The target is an HPr domain-containing protein from Bacillota: MCSIMIQLHSIKELHSFIDIINEYPGSYEIAKGSYAVNAKSLMTLLSLDLSKPFKLIISSENADEVLNKIQPFILHE

The starting binder is a nanobody (VHH): QLQLVETGGGLVKPGGSLRLSCVVSGFTVSDYYMAWVRQAPGKELEWVSSIQDSEGETYYEDSVKGRFTISTDNAKNTLYLQMSSLKPEDTAVYYCARIVDNKGSGSFDDDHWGQGTQVTVSS

Backbone model:
Amino acid sequence: MCSIMIQLHSIKELHSFIDIINEYPGSYEIAKGSYAVNAKSLMTLLSLDLSKPFKLIISSENADEVLNKIQPFILHE
Amino acid sequence: QLQLVETGGGLVKPGGSLRLSCVVSGFTVSDYYMAWVRQAPGKELEWVSSIQDSEGETYYEDSVKGRFTISTDNAKNTLYLQMSSLKPEDTAVYYCARIVDNKGSGSFDDDHWGQGTQVTVSS
Repeated sequence: MCSIMIQLHSIKELHSFIDIINEYPGSYEIAKGSYAVNAKSLMTLLSLDLSKPFKLIISSENADEVLNKIQPFILHE
Repeated sequence: QLQLVETGGGLVKPGGSLRLSCVVSGFTVSDYYMAWVRQAPGKELEWVSSIQDSEGETYYEDSVKGRFTISTDNAKNTLYLQMSSLKPEDTAVYYCARIVDNKGSGSFDDDHWGQGTQVTVSS
């Protein structure tokens, strides 16, 4: 299990992000305060305020490969 | 002025096929991200698939990959969802929707939902 900060800037980035994580098994959640929601759900992501960065929690055997592919969306502090 | 009309639903046995249509007026389908969403009885809305035809982009929810195909016919300004290998879990009202820019990402255009088309998969 690992976590990383993500920022998405367009409808294209949102769909690209979803498309990537949907290729892999495992649990992918967005942390929102005291609860978590499914990051594979476009309905969920379109209901969020994505103008601000969010925390993605990855519980998958494929975490390293996923992190490599989502590099363009990772927030650099 | 904007209108989206879903058709093509029906009753089908497991393993069957249906093609849903969404006839659009008031805007050009190929210029926007368009989506199919569905709502099963007692459940929340669920995204199924999206297309941006001008950019050659298609996207699918995990449970429908390989079974559903989203497409457009720009001459008819119409969005399609070809459904095959249908399962009882696919039973829902299906809606087409436009995704518009919001806060630098996107949201559904909530003011212009159609009435949807019922798909029932049952033996």

Residues are numbered sequentially along each chain, not by an antibody scheme. Every structure here is predicted, and every verdict on binding is computed from those structures rather than measured.

The site is largely helical, with hydrophobic target residues (Ile11, Ile18, Leu42, Met43, Leu46) beside polar ones (Lys12, His15, Asp19). At the start, the binder's CDR2 faces the polar group, CDR1 meets Ile11 and His15, and the framework covers Ile18, Leu42 and Met43. CDR3 reaches Ser10, Ile11, Met43 and Leu46.

## D109G

The binder's Asp109, in CDR3, has no lasting contact with the target. Does trimming it to glycine matter?

Predicted binding is essentially unchanged, and the start remains the working design. Gly109 finds no steady partner either. Elsewhere, binder Asp101 gains contact with target Ile11, while binder Gly104 loses its backbone hydrogen bond to target Ser10.

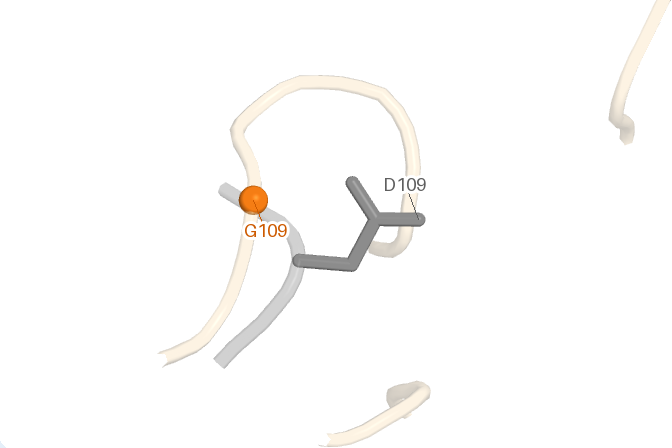
D109G has no target residue near enough to draw; close-ups show old side chains in gray, new ones in orange and target residues in blue. Dashes in these pictures mark polar contacts in a single prediction; the description keeps to bonds found in a majority of the models.

## Y59V and S105K

CDR2's Tyr59 rests against target His15 and Asp19, and CDR3's Ser105 shares a backbone hydrogen bond with target Ile11. How do valine and lysine fare in their places?

The pair is predicted to destabilize the complex severely, leaving no reliable binding arrangement. Valine may be too short to replace the ring, though either substitution could be responsible.

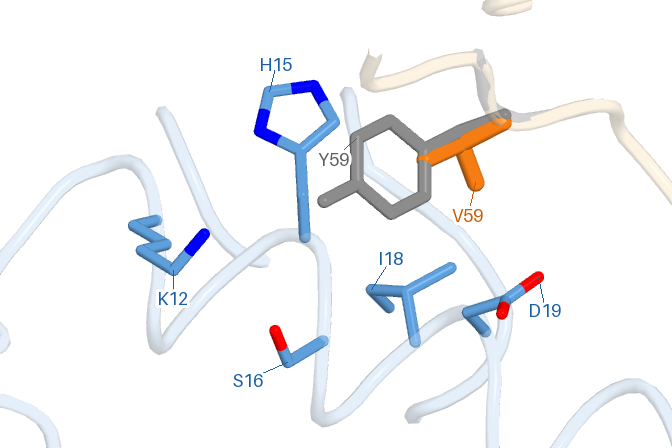
Y59V is overlaid on the earlier pose, near target His15 and Asp19.

## Y59N

Can a polar asparagine take over from the binder's Tyr59 against target His15 and Asp19?

The predicted loss is large, and the binder cannot be placed with confidence. As this substitution comes alone, it suggests that tyrosine's broad ring supplies packing that a small amide cannot.

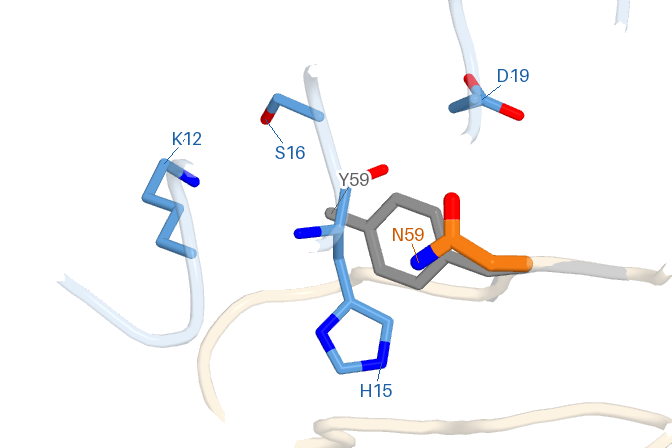
Y59N is laid onto the earlier pose beside target Lys12, His15 and Asp19.

## I99F and F108I

In CDR3, Ile99 touches target Ile11 and Leu46, while Phe108 touches target Met43 and Leu46. What if the two binder side chains trade places?

This is a far poorer predicted binder, with no dependable pose. The overall composition is unchanged, so the shape at each position probably matters beyond hydrophobicity.

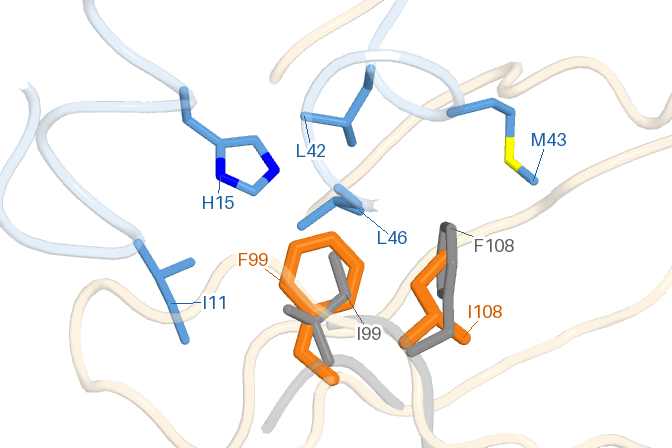
I99F and F108I are overlaid on the earlier pose with target Ile11, Met43 and Leu46.

## S105Y

The binder's Ser105 holds target Ile11 through its backbone. What does a bulky tyrosine do here?

It brings neither a predicted gain nor a loss, and is not kept. Tyr105 lies against the target loop at Asp49, Leu50 and Ser51, but the backbone bond is gone. The two effects may cancel.

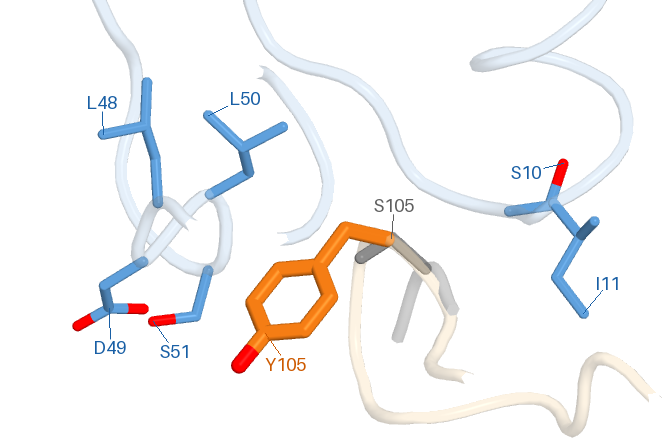
S105Y appears with target Ile11, Asp49, Leu50 and Ser51.

## Y59L and I99T

Leucine replaces the binder's Tyr59, which covers target His15 and Asp19, and threonine replaces its Ile99, which meets target Ile11 and Leu46. Do the smaller residues serve?

A large predicted loss follows, and the pose is unresolved. Both substitutions remove packing surface, a plausible cause, but their effects cannot be separated.

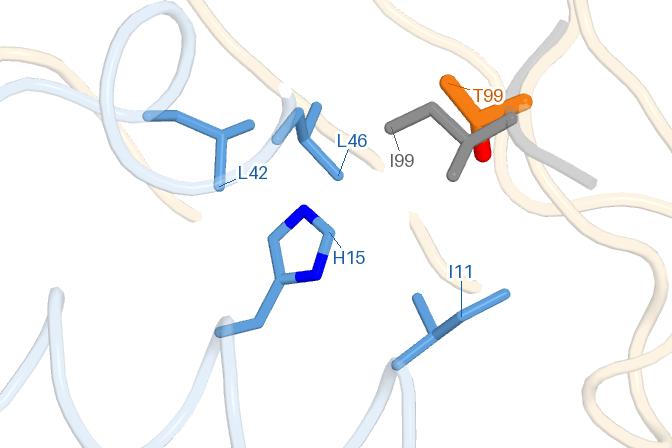
I99T is set on the earlier pose near target Ile11 and Leu46.

## I99Y

What happens when only the binder's Ile99 changes, offering tyrosine to target Ile11 and Leu46?

The substitution is predicted to destabilize the complex, and no trustworthy pose emerges. A long ring with a polar tip may fit this hydrophobic spot less well than compact isoleucine.

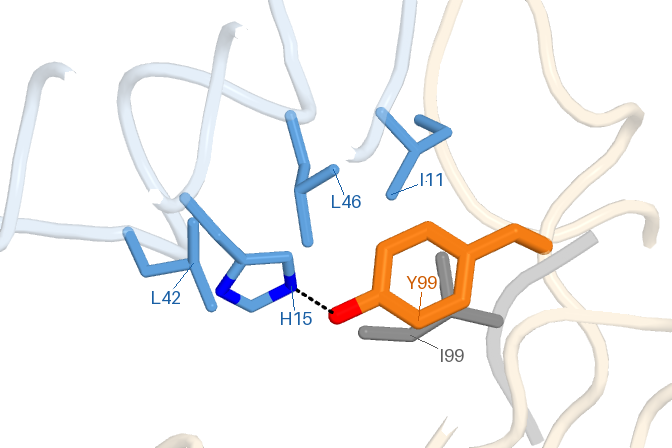
I99Y is shown among target Ile11, His15, Leu42 and Leu46.

## S50N and G106A

CDR2's Ser50 sits against target His15 and hydrogen-bonds to it, while CDR3's Gly106 only grazes target Ile11 and Leu46. What comes of enlarging both a little?

The design is a poorer predicted binder whose placement is uncertain. Asparagine might disturb the bond to His15, or alanine might restrict the CDR3 backbone.

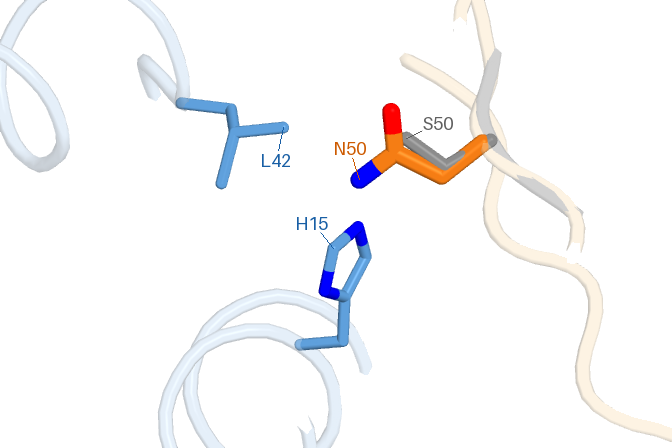
S50N is overlaid on the earlier pose by target His15 and Leu42.

## I99Q and S107T

The binder's Ile99 leans on target Ile11 and Leu46, and Ser107, also in CDR3, brushes that same leucine. How do glutamine and threonine compare?

Together they are predicted to destabilize the complex greatly, with no convincing pose. A polar amide among hydrophobic side chains is a likely cost, although threonine may contribute.

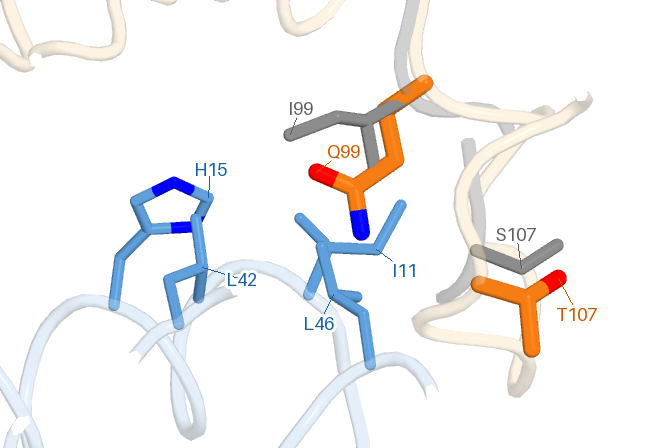
I99Q and S107T are laid onto the earlier pose near target Ile11 and Leu46.

## S50A

The binder's Ser50 hydrogen-bonds to target His15. What is the effect of alanine, which removes just the hydroxyl?

This small change brings a large predicted loss, and the binder has no well-defined position. Alanine is unlikely to crowd anything, so the missing hydrogen bond is the simplest explanation.

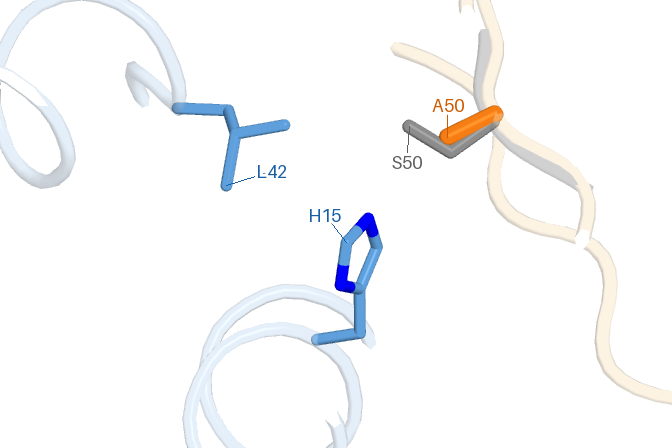
S50A is set on the earlier pose with target His15 and Leu42.

## E57D and S105G

CDR2's Glu57 forms a salt bridge with target Lys12, and CDR3's Ser105 bonds to the backbone of target Ile11. What follows from shortening both?

The pair is predicted to stabilize the complex, and this becomes the working design. Asp57 keeps the salt bridge, while Gly105 gives up the backbone bond and skims target Ser10, Ile11, Leu14, Leu46 and Leu50. Binder Lys65 gains a salt bridge to target Asp19. That charge pair or a freer loop may help, but neither substitution can be credited alone.

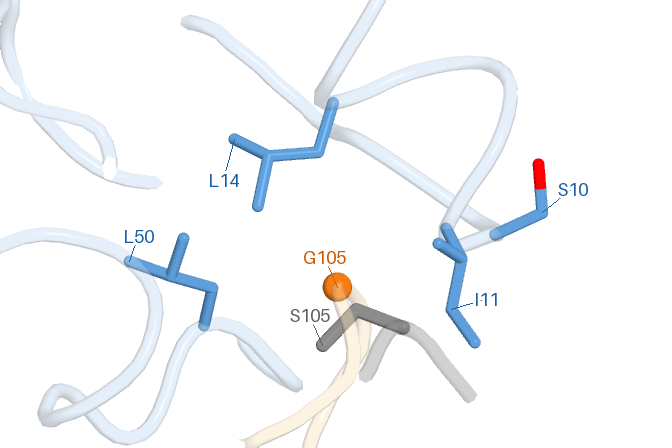
S105G appears beside target Ser10, Ile11, Leu14 and Leu50.

## G105N and S107F

The binder's Gly105 lightly touches the patch around target Ile11, and its Ser107 grazes target Leu46. How does the interface take to asparagine and phenylalanine?

The result is a poorer predicted binder than the working design. Asn105 has no steady partner, while Phe107 nestles against target Ile11, Leu14, Leu46 and Leu50 and makes a backbone hydrogen bond with Leu46. The pose shifts: target His15 gains packing from binder Trp47 but loses it from Tyr33 and Ser50, and binder Lys65 loses its salt bridge. These losses may outweigh the new contacts.

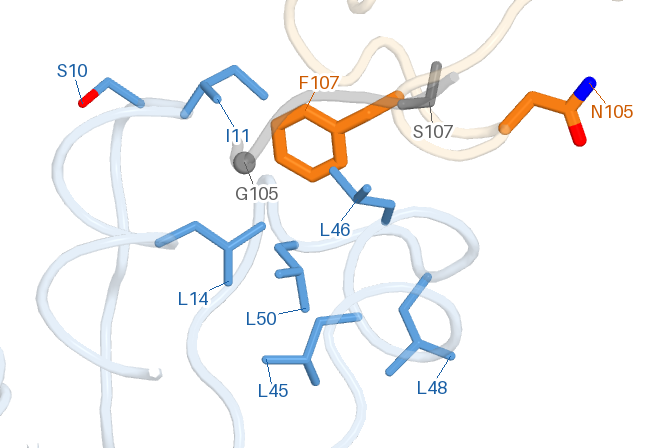
G105N and S107F are shown with target Ile11, Leu14, Leu46 and Leu50.

## Y33D and D101G

CDR1's Tyr33 spans target Ile11, Lys12 and His15, and CDR3's Asp101 also meets Ile11. Can aspartate and glycine stand in?

The predicted loss is severe, and no pose is credible. Exchanging a broad ring for a short charged group probably strips away packing, though glycine could also loosen CDR3.

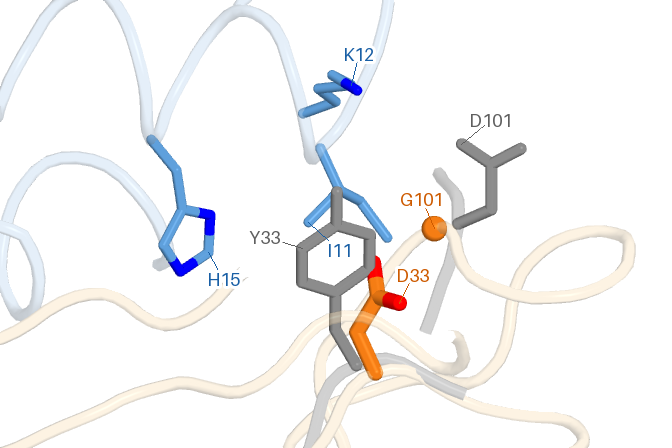
Y33D and D101G are overlaid on the earlier pose near target Ile11, Lys12 and His15.

## S50I

Suppose the binder's Ser50, hydrogen-bonded to target His15, becomes isoleucine. Is hydrophobic bulk a fair exchange?

It makes a far poorer predicted binder, without a reliable pose. Like alanine, isoleucine lacks the hydroxyl, which supports the idea that His15 needs a small hydrogen-bonding partner here.

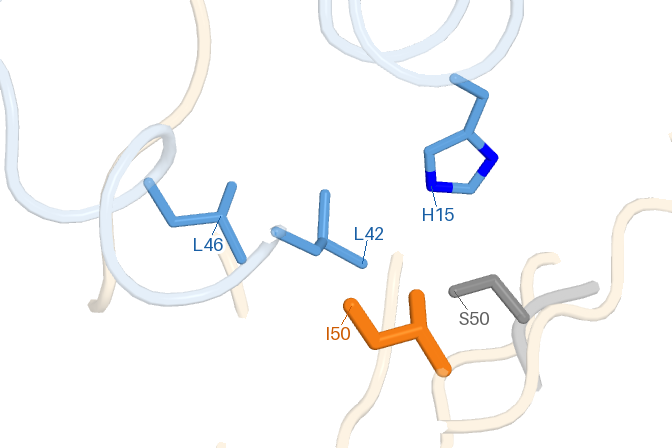
S50I is drawn with target His15, Leu42 and Leu46.

## D110I

CDR3's Asp110 makes no consistent contact with the target. Does isoleucine change anything?

It is predicted to stabilize the complex greatly, and joins E57D and S105G in the working design. Ile110 settles against target Leu46, and the pose shifts. Binder Ile99 releases Leu46, while binder Phe108 leaves Met43 and Leu46 and now lies against target Leu8, Ser10, Ile11, Leu14 and Leu50. Binder Gly106 gains backbone hydrogen bonds to target Leu50 and Ser51. By covering Leu46, isoleucine may free the rest of CDR3 to fit better.

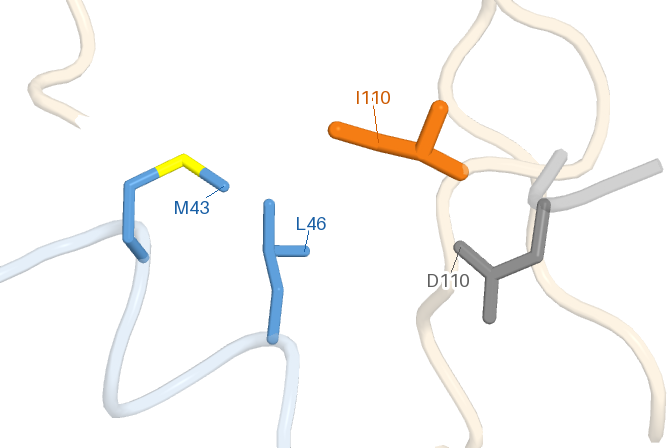
D110I is shown by target Met43 and Leu46, with the old binder laid onto the new pose.

## F108D

The binder's Phe108 now occupies the patch formed by target Leu8, Ser10, Ile11, Leu14 and Leu50. How does aspartate do there?

A large predicted loss results. Asp108 only brushes target Leu46 and Ser47, and binder Gly106 loses its backbone bonds. Binder Ile99 and Asp109 pick up target Leu46, and Ile110 reaches target Met43, apparently without compensating. A charge probably suits this mostly hydrophobic patch poorly.

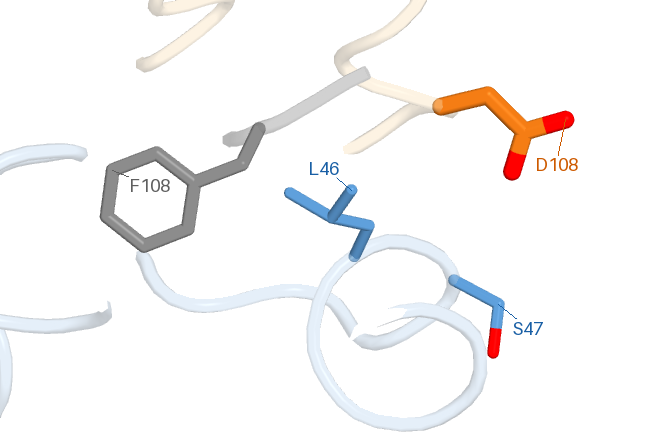
F108D is shown near target Leu46 and Ser47, with the old binder laid onto the new pose.

## Y59H and F108V

Histidine replaces the binder's Tyr59, now resting on target His15, and valine replaces its Phe108 in the patch around target Leu14. How does this combination fare?

It is predicted to destabilize the complex. His59 touches target His15 and Asp19, hydrogen-bonding to the latter. Val108 meets target Ile11, Leu14, Leu46 and Leu50 but misses Leu8 and Ser10. The binder also loses the Asp57 salt bridge and Gly106's bond to target Leu50, which may outweigh the new hydrogen bond. Either substitution could be the cause.

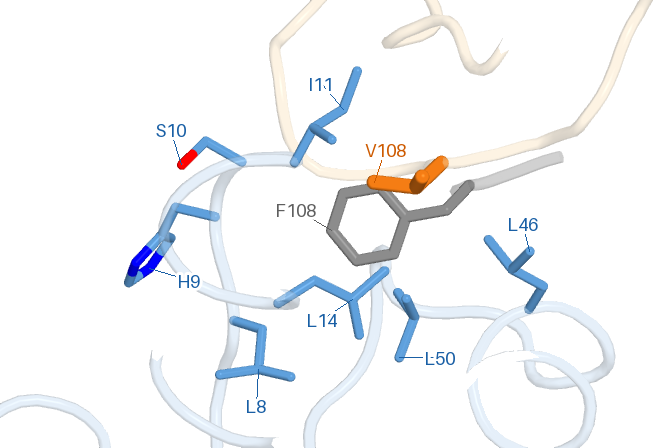
F108V appears among target Leu8, Ile11, Leu14, Leu46 and Leu50.

## I99L and F108L

The binder's Ile99 touches target Ile11, and its Phe108 reaches across the patch to target Leu8. What if both become leucine?

Though conservative, the pair gives a far poorer predicted binder. Leu99 contacts target Ile11 and Leu46. Leu108 keeps most of the patch but not Leu8, and binder Gly106 loses its bond to target Leu50. The ring's reach may matter, but these modest changes do not fully explain so large a loss.

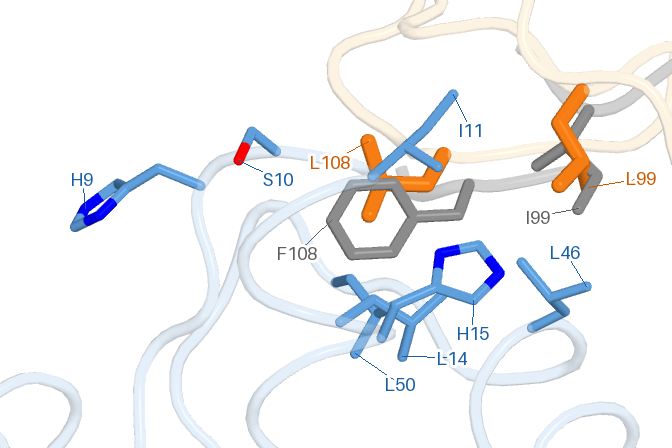
I99L and F108L are drawn with target Ile11, Leu14, Leu46 and Leu50.

## Y59T

Threonine keeps a hydroxyl but drops the ring that the binder's Tyr59 lays against target His15. What is the result?

The predicted loss is large, with no dependable pose. Every design lacking a ring here loses its pose, whereas the histidine design retains one, suggesting that a flat aromatic face suits His15.

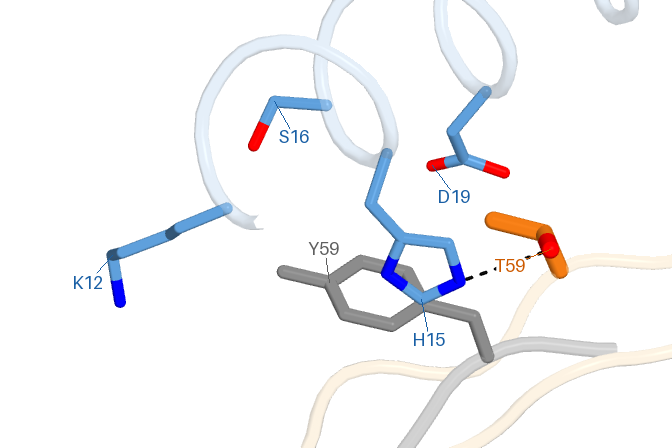
Y59T is shown beside target Lys12, His15, Ser16 and Asp19.

## What the target wants

The best design carries E57D, S105G and D110I. It is a far better predicted binder than the start, and its interface is modelled with moderate confidence.

Its sequence is: QLQLVETGGGLVKPGGSLRLSCVVSGFTVSDYYMAWVRQAPGKELEWVSSIQDSEGDTYYEDSVKGRFTISTDNAKNTLYLQMSSLKPEDTAVYYCARIVDNKGGGSFDIDHWGQGTQVTVSS

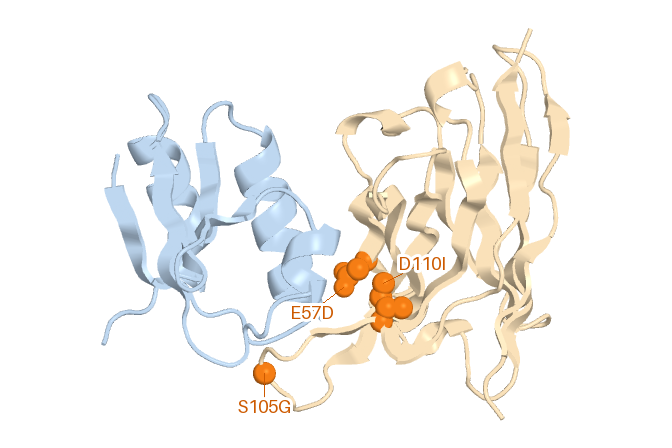
The final complex shows the target in pale blue, the binder in pale orange and the side chains that differ from the start as orange spheres.

Around target His15, the predictions favor aromatic rings at binder positions 33 and 59 and a small hydrogen-bonding serine at 50, with an acidic residue at 57 facing target Lys12. Single substitutions support Ser50 and Tyr59, while the evidence for Tyr33 and Asp57 comes from paired changes.

On the hydrophobic side, they favor binder Ile99 against target Ile11, Ile110 against target Leu46, and Phe108 in the patch lined by target Leu8, Leu14 and Leu50. The favored CDR3 has glycine at 105 and 106, the latter bonding to the target loop's backbone. Framework Val37, Leu45, Trp47 and Trp113 surround target Met43, though no design varies them.

The predictions argue against losing the ring at binder position 59, replacing serine at 50, placing aspartate at 108, or putting bulky or polar residues at 99. Extra bulk at 105 or 107 brings no predicted gain in these designs, so a new contact is best judged alongside the ones it displaces.